The starting design was a 112-residue nanobody modelled against a bacterial O-succinylbenzoate–CoA ligase, with all three of its CDR loops lying against the C-terminal part of the target sequence shown. All structures and binding changes described here are computational predictions, not experimental observations.

Target sequence: MATTGDMGYIDEDRYLYLVDRSSSLIITGGVNIYPQEIENELAVHEDIADVAIVGRAHDDLGKIPVAFVMLSDGVSEEGMAEQLTQWLGERIAKFKIPREFHFIDELPRTPTGKLVKRHLPDLEPVTG

Starting nanobody sequence: EVQLVESGGGLVQAGGSLRLSCVASGITLERKLLAWYRQPPGNERDWVATIGKDLTNYADSVKGRFTVSRDNAKNTLYLQMNSLEPEDTATYYCWDYGNRIWGQGTLVTVSS

This is the structural model for those sequences.
């Protein structure tokens, strides 16, 4: 911990958020994918109000990145998955682009406002 | 004013079933992201289940025994609890993620 006056305390909610972020690493085909990298890129998109990247089980790859996206007020989800895929393609490696986009009206936050990814609606395994 | 009111708690023997209700006023529950939490005696509130527009999720400890559902016509969230165990004893709360409000809770006691 730094000893400057501004570093006299750390918000426990922010500390727990940072620890949870690092533990949510997604390994896709042996490649490390950090949800925060993708979340940070999507967070600057004007049509996105909030986002969470999680891993979904995949028979061949282990896990794949998928996005739960809360769109800004008045924005339609029609065509948005393709638009976001193209937008991210200009900003991150193609392998890291979420394989699925799930549009959701709200993201699960604790009473203190922290996003809790494990509370997100469950995705059924990819099967035939 | 948004309010959530839980009911349906009570005393039940292990292996029994119980259905909890959470009636909302001031908001429409359709499509909302909602959850059930529970607070065992002397412990913190634990997440139990989430229901969104189309999908649900459950804590590992209740998966296969509990079912969360919503009746839009009655503006009510339900938790069907089957195969109850003494460790399910807790005060159960409904939670509205969007408005960040809790209900008042309903007590479930499971005896062996």
């Amino acid at each position: 911990m730094a000893t400057t006056g501004d570093m006299g305390y750390i918000d426990e909610d922010r500390y727990l958020y940072l620890v949870d972020r690092s533990s949510s690493l997604i390994i896709t085909g042996g490649v490390n994918i950090y949800p925060q990298e993708i979340e940070n890129e999507l967070a600057v998109h004007e049509d996105i109000a909030d986002v969470a990247i999680v891993g979904r089980a995949h028979d061949d790859l282990g896990k794949i990145p998928v996005a739960f996206v809360m769109l800004s007020d008045g924005v339609s989800e029609e065509g948005m998955a393709e638009q976001l895929t193209q937008w991210l393609g200009e900003r991150i490696a193609k392998f890291k682009i979420p394989r699925e986009f799930h549009f959701i009206d709200e993201l699960p936050r604790t009473p203190t406002g922290k996003l809790v990814k494990r509370h997100l609606p469950d995705l059924e395994p990819v099967t035939g | 004013e948004v309010q959530l009111v839980e009911s349906g708690g009570g005393l039940v023997q292990a292996g029994g079933s119980l259905r909890l209700s959470c009636v909302a006023s001031g908001i429409t529950l359709e499509r909302k992201l909602l959850a059930w939490y529970r607070q065992p005696p002397g412990n913190e509130r634990d997440w139990v289940a989430t229901i969104g527009k189309d999908l649900t999720n459950y804590a590992d400890s209740v998966k296969g025994r509990f079912t969360v559902s919503r009746d839009n016509a009655k503006n009510t969230l339900y938790l069907q609890m089957n195969s109850l165990e003494p460790e399910d004893t807790a005060t159960y709360y409904c939670w509205d993620y969007g408005n960040r409000i809790w209900g008042q809770g309903t007590l479930v006691t499971v005896s062996s």

Residues are numbered sequentially along each chain, not by an antibody scheme. In CDR1, Arg31 and Lys32 formed salt bridges with target Asp105 and Glu106, respectively, and Leu33 lay against the target loop running from Glu106 to Pro108. Framework Trp47 and CDR2 Thr50 met target His119, in a short helix, while Leu55, Thr56 and Asn57 of CDR2 followed the chain as far as target Asp122. In CDR3, Trp95 touched target Pro111, Asp96 sat near the like-charged Glu106, and Tyr97 contacted Pro108, Arg109 and His119. Each mutant was made from, and compared with, the best design up to that point, called the parent sequence.

The first mutation was Leu33 to Tyr. The leucine packed against target Glu106, Leu107, Pro108 and Pro121, and its backbone hydrogen-bonded to Glu106. Predicted binding was reduced, and the mutant could not be placed reliably on the target. A rigid, polar-tipped ring probably fitted poorly in the space that leucine had filled.

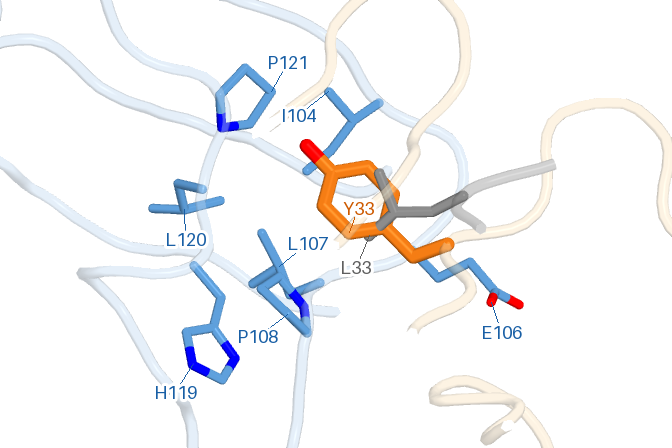
Leu33 to Tyr near target Glu106, Leu107, Pro108 and Pro121, with the old side chain in gray, the new one in orange and target residues in blue. Throughout, dashed lines are the polar contacts of just the one model drawn; the text goes by what most predictions agree on, which may be fewer bonds.

In CDR2, Asn57 was changed to His. The asparagine hydrogen-bonded to the backbone of target Arg118 and Leu120 and rested against Pro121 and Asp122. The predicted effect was negative, and no dependable binding mode emerged. Histidine can also form hydrogen bonds, but its ring may not reproduce the geometry of the small amide.

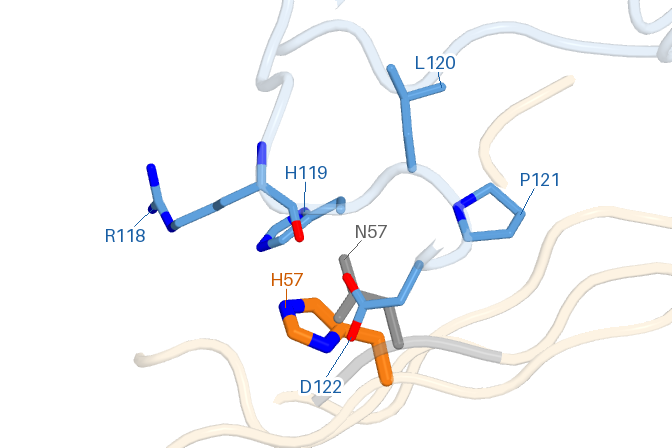
Asn57 to His beside target Arg118, Leu120, Pro121 and Asp122.

Gly98 to Arg altered a CDR3 residue that only grazed target Glu106. Predicted binding was essentially unchanged, and the glycine was kept. The arginine formed salt bridges with target Asp73 and Asp105, hydrogen-bonded to the Asp105 backbone and leaned on Glu106, while binder Arg100 gained contact with Pro111. In CDR1, however, Lys32 switched from Glu106 to Asp105, Arg31 lost its salt bridge and Leu33 lost its backbone hydrogen bond. The gains and losses apparently cancelled.

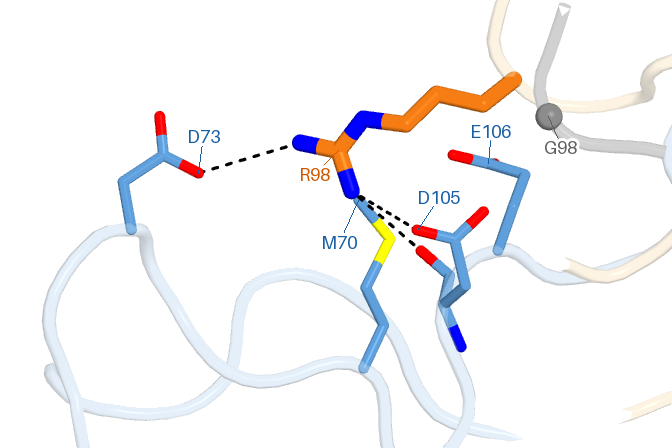
Gly98 to Arg with target Asp73, Asp105 and Glu106.

Thr56, which made a backbone-to-backbone hydrogen bond with target Asp122, was replaced by Val. This reduced predicted binding and left the position of the nanobody uncertain. Valine has nearly the shape of threonine, so the missing hydroxyl may have mattered to the CDR2 loop itself, although the target contacts offered no explanation.

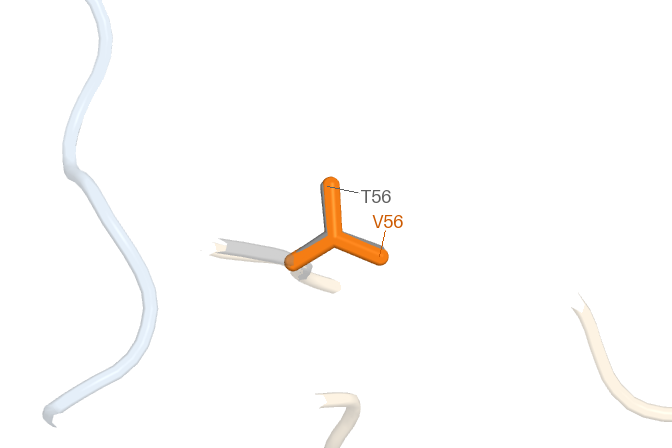
Thr56 to Val, overlaid on the pose of the parent sequence, with no target residue close enough to be drawn.

Thr56 to Leu put a longer side chain on the same link to target Asp122. The predicted effect was negative, with no well-defined complex. Since the original contact ran through the main chain, the added hydrophobic bulk may have had little to pack against.

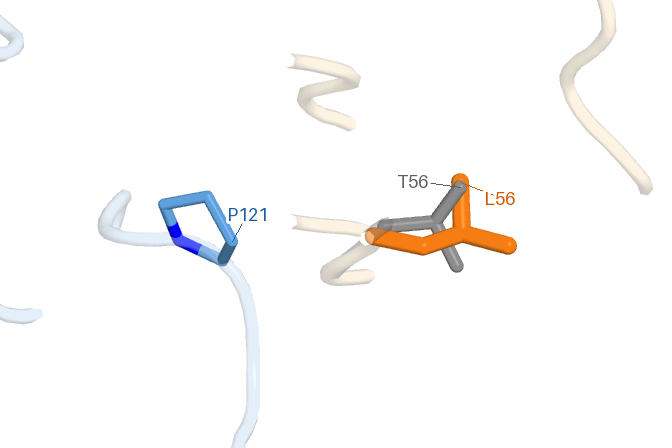
Thr56 to Leu, overlaid on the pose of the parent sequence, near target Pro121.

Thr56 was next mutated to Pro, again at the backbone contact with target Asp122. Predicted binding improved, and this mutant became the parent sequence. The hydrogen bond persisted, presumably through the carbonyl because proline has no backbone NH, while neighbouring Leu55 lost contact with target Pro121. No new contact accounted for the gain. Proline may have favored a suitable loop conformation in a way that valine and leucine did not.

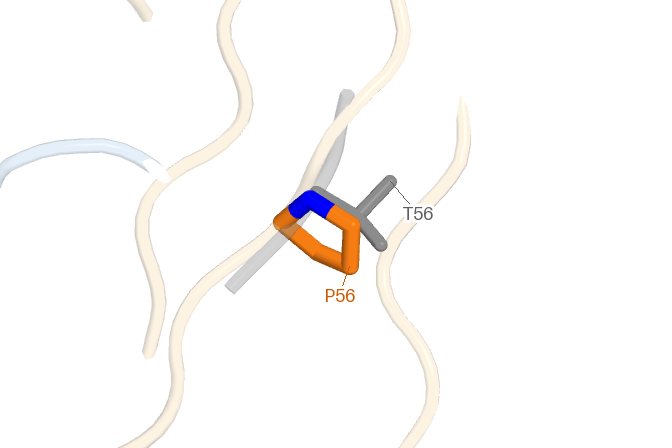
Thr56 to Pro, with no target residue near enough to appear.

In CDR3, Tyr97 to Pro replaced a ring that packed on target Pro108 and hydrogen-bonded to His119. Predicted binding was greatly reduced, and no reliable pose was found. Proline lacks the reach and the hydroxyl of tyrosine, so it probably could not span these two parts of the site, and it may also have distorted the loop.

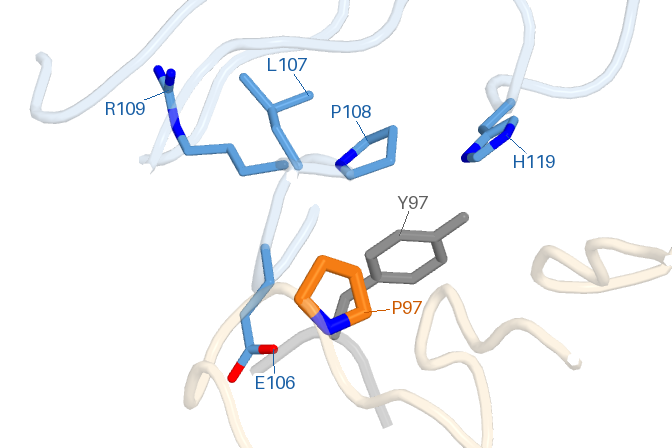
Tyr97 to Pro near target Pro108, Arg109 and His119.

Leu33, seated between the target's Glu106–Pro108 stretch and Pro121, was changed to Trp. The predicted effect was strongly negative, and the mutant had no convincing placement. As with tyrosine, the aromatic side chain was probably too large for this space.

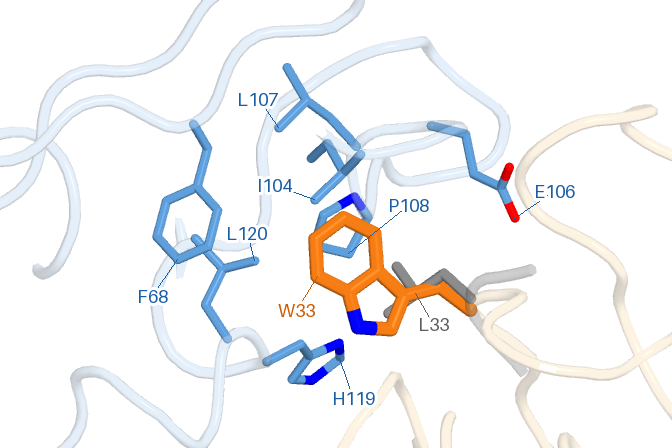
Leu33 to Trp among target Phe68, Ile104, Glu106, Leu107 and Pro108.

Pro56 to Tyr modified the CDR2 residue whose backbone bonded to target Asp122. Predicted binding was sharply reduced, and the arrangement of the complex became uncertain. Tyrosine removed the proline's constraint and added considerable bulk, either of which could have unsettled the loop.

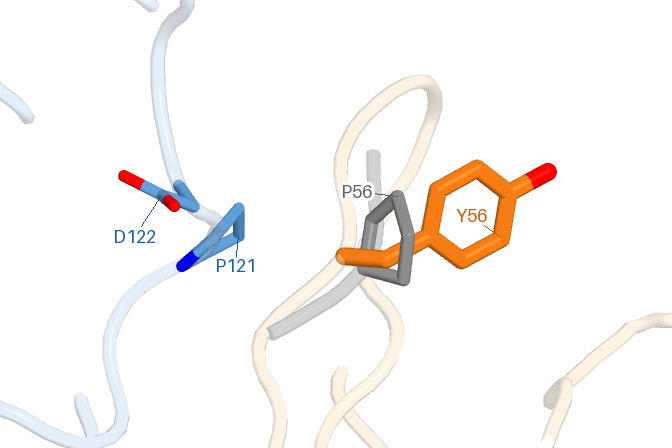
Pro56 to Tyr, overlaid on the pose of the parent sequence, beside target Pro121 and Asp122.

Leu33 to Ile exchanged the residue touching target Glu106, Leu107, Pro108 and Pro121 for its isomer. A large reduction in binding was predicted, again without a trustworthy pose. Size alone therefore could not explain the preference for leucine. Isoleucine branches closer to the backbone, and its result, together with those for the aromatics, suggested a site that selects for shape.

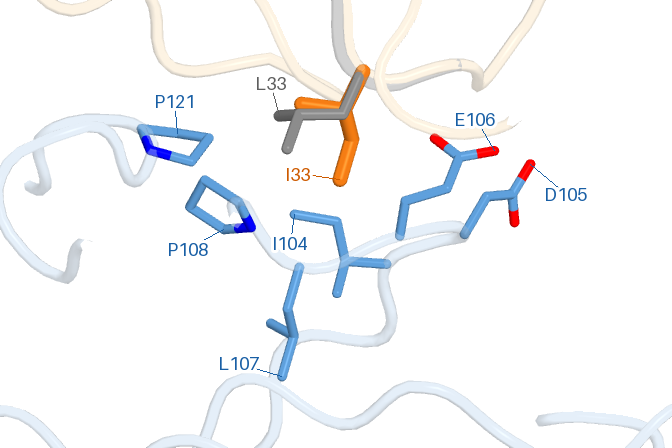
Leu33 to Ile, overlaid on the pose of the parent sequence, near target Glu106, Leu107, Pro108 and Pro121.

Arg100 of CDR3, which lay against target Pro111, was mutated to Phe. The predicted effect was positive, and the mutation was carried forward alongside Pro56. The phenylalanine packed on both Thr110 and Pro111 of the target. Aromatic rings pair well with proline, and a flat, nonpolar face probably covered this loop better than a flexible, charged side chain had.

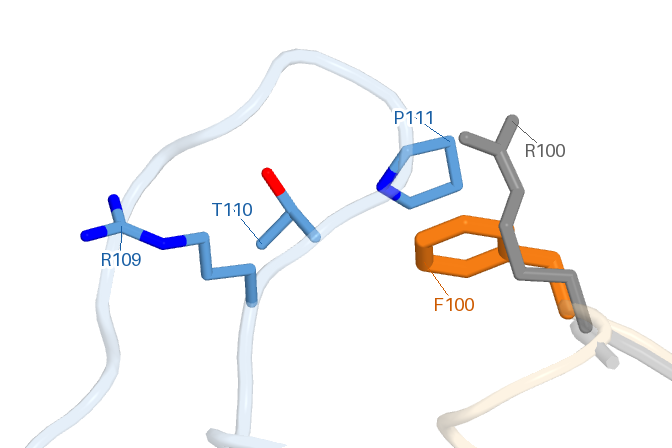
Arg100 to Phe against target Thr110 and Pro111.

Gly52 to Trp introduced a side chain at a CDR2 position that made only marginal contact with target Pro121. Predicted binding was improved, and Trp52 joined Pro56 and Phe100 in the parent sequence. The indole packed against Pro121 and reached target strand residues Phe68, His102, Phe103 and Ile104, while binder Leu55 regained its contact with Pro121. The gain most likely came from covering a largely hydrophobic surface that glycine had left open.

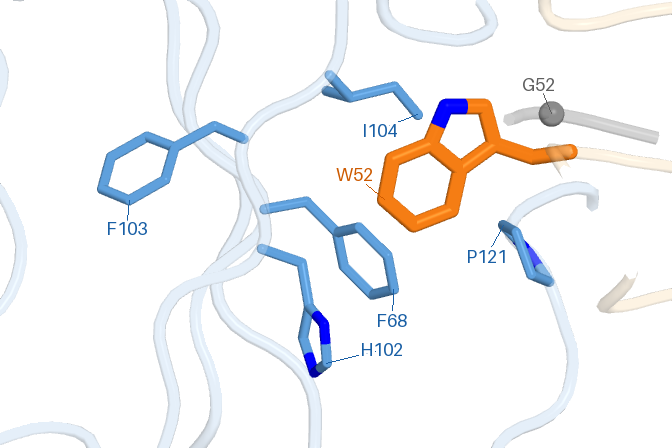
Gly52 to Trp with target Phe68, His102, Phe103, Ile104 and Pro121.

Nearby Leu55, resting on target Pro121, was shortened to Val. The mutation left predicted binding about unchanged and was not retained. Valine touched target Pro121, Asp122 and Leu123, so contact with more residues brought no evident benefit. Either aliphatic side chain appeared adequate here.

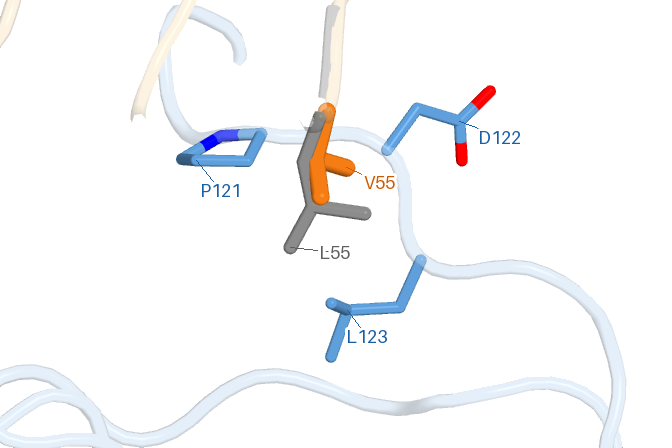
Leu55 to Val beside target Pro121, Asp122 and Leu123.

Tyr97 to His placed a smaller ring at the position that joined target Pro108 and His119. The predicted effect was large and negative. Histidine still packed on Pro108 but made no hydrogen bond to His119, and binder Lys32 lost its salt bridge with target Glu106. Taken with the proline mutant, this suggested that the length and hydroxyl of tyrosine were needed to engage His119.

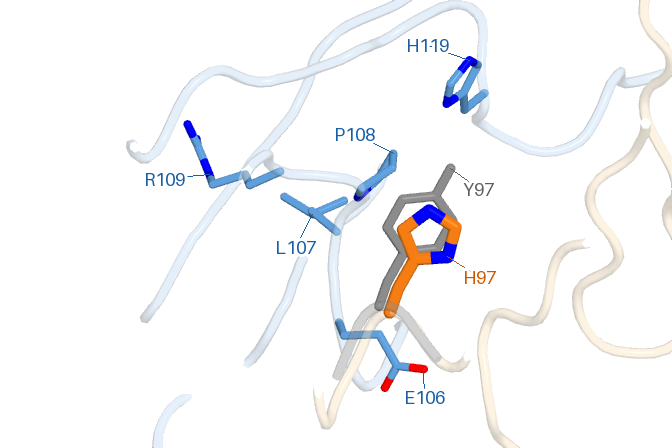
Tyr97 to His near target Pro108, Arg109 and His119.

Phe100, which covered target Thr110 and Pro111, was replaced by Asp. Predicted binding was reduced by a wide margin. The aspartate made no persistent contact with the target, and the salt bridge from binder Lys32 to Glu106 was again absent. Both arginine and phenylalanine had reached Pro111, whereas a short carboxylate probably offered too little nonpolar surface to do so.

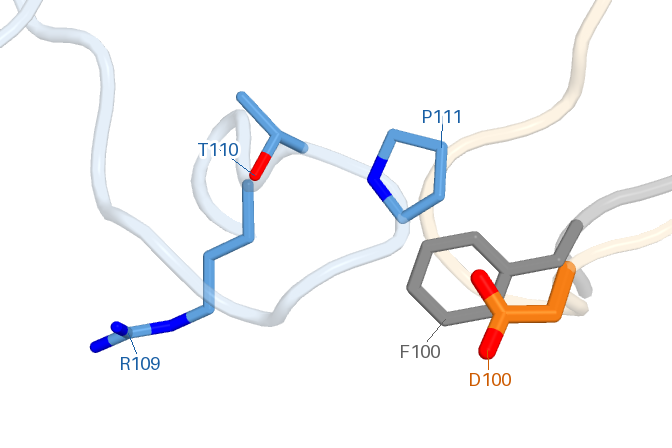
Phe100 to Asp near target Thr110 and Pro111.

Trp52 to Tyr exchanged one aromatic for another at the patch formed by target Phe68, His102, Phe103, Ile104 and Pro121. The model predicted a strongly negative effect. Tyrosine kept Ile104 and Pro121 and hydrogen-bonded to the Phe103 backbone, but it no longer packed on Phe68, His102 or Phe103. The new hydrogen bond apparently did not make up for the broad coverage of the indole.

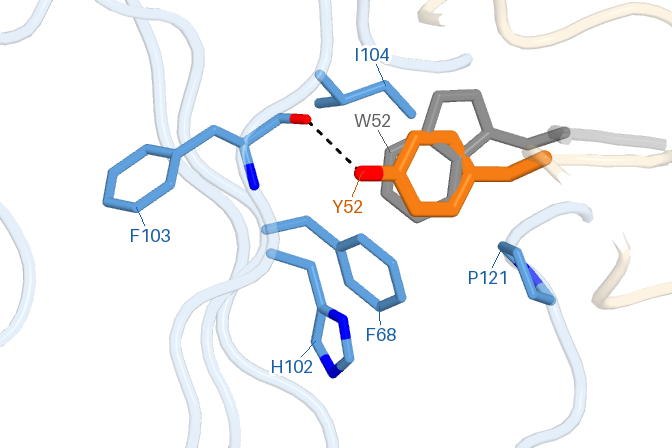
Trp52 to Tyr with target Phe68, His102, Phe103, Ile104 and Pro121.

Pro56 to Thr restored the starting residue at the backbone link to target Asp122, now with Trp52 and Phe100 present. Predicted binding was effectively unchanged, and the parent sequence kept its proline. Threonine made the same hydrogen bond. The earlier advantage of proline thus did not reappear, perhaps because the added aromatic contacts made the exact behaviour of this loop less important.

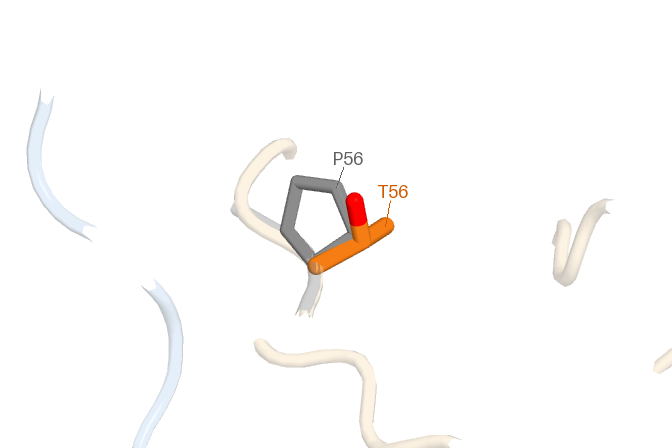
Pro56 to Thr, with no target residue within drawing range.

Gly98, still only brushing target Glu106, was changed to Arg in this newer background. The predicted effect was neutral, and the mutation was not adopted. The arginine hydrogen-bonded to the backbone of target Asp105 and packed on Glu106, this time without salt bridges, while binder Lys32 lost its pairing with Glu106. Once more, one interaction seemed to have been traded for another.

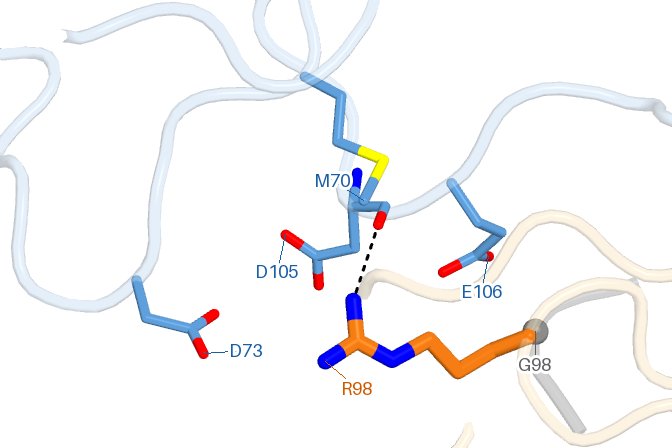
Gly98 to Arg near target Asp73, Asp105 and Glu106.

Gly98 to Val put a small hydrophobic group at the same light contact with target Glu106. Predicted binding stayed about the same, so the parent sequence stood. Valine packed on Glu106, and binder Asp96 was no longer close to that like charge, but Lys32 lost its salt bridge and Leu33 its contact with target Leu107. These changes may have offset one another. Because the Gly98 mutants all lost the Lys32–Glu106 bridge without a clear penalty, its loss was unlikely to be the main cause of the His97 and Asp100 results.

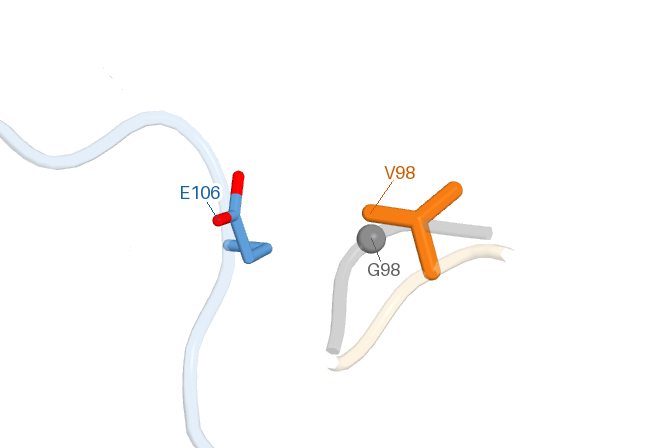
Gly98 to Val beside target Glu106.

The best design overall carried three mutations: Gly52 to Trp, Thr56 to Pro and Arg100 to Phe. Its predicted binding was greatly improved over that of the starting design, and its interface was modelled with confidence.

Final nanobody sequence: EVQLVESGGGLVQAGGSLRLSCVASGITLERKLLAWYRQPPGNERDWVATIWKDLPNYADSVKGRFTVSRDNAKNTLYLQMNSLEPEDTATYYCWDYGNFIWGQGTLVTVSS

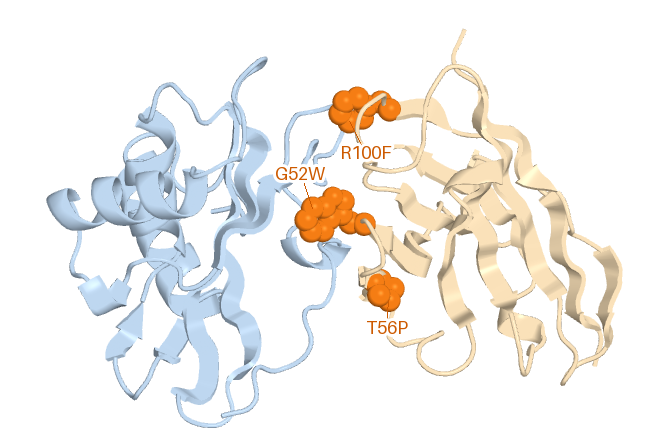
The whole final complex, with the target in pale blue, the nanobody in pale orange and the side chains that differ from the start as orange spheres.

Overall, the predictions favored a binder that kept a closely fitted core and extended nonpolar coverage on either side of it. The core called for leucine at binder position 33, between target Glu106–Pro108 and Pro121; tyrosine at 97, linking Pro108 to His119; and asparagine at 57, bonding to the backbone of Arg118 and Leu120. Additional coverage came from tryptophan at 52, over the target strands around Phe68 and Ile104, and phenylalanine at 100, over Thr110 and Pro111. Position 56 bonded to target Asp122 through its backbone and suited proline or threonine. The final model also retained Trp47 and Thr50 against target His119, and Arg31 and Lys32 against the acidic Glu77, Asp105 and Glu106, although none of these binder residues was mutated.

The predictions disfavored aromatics or isoleucine at 33, histidine at 57, histidine or proline at 97, and valine, leucine or tyrosine at 56. They also argued against shrinking Trp52 to tyrosine or placing aspartate at 100. Positions 55 and 98 tolerated the substitutions tried, but extra contacts there, including new salt bridges from 98, did not improve predicted binding.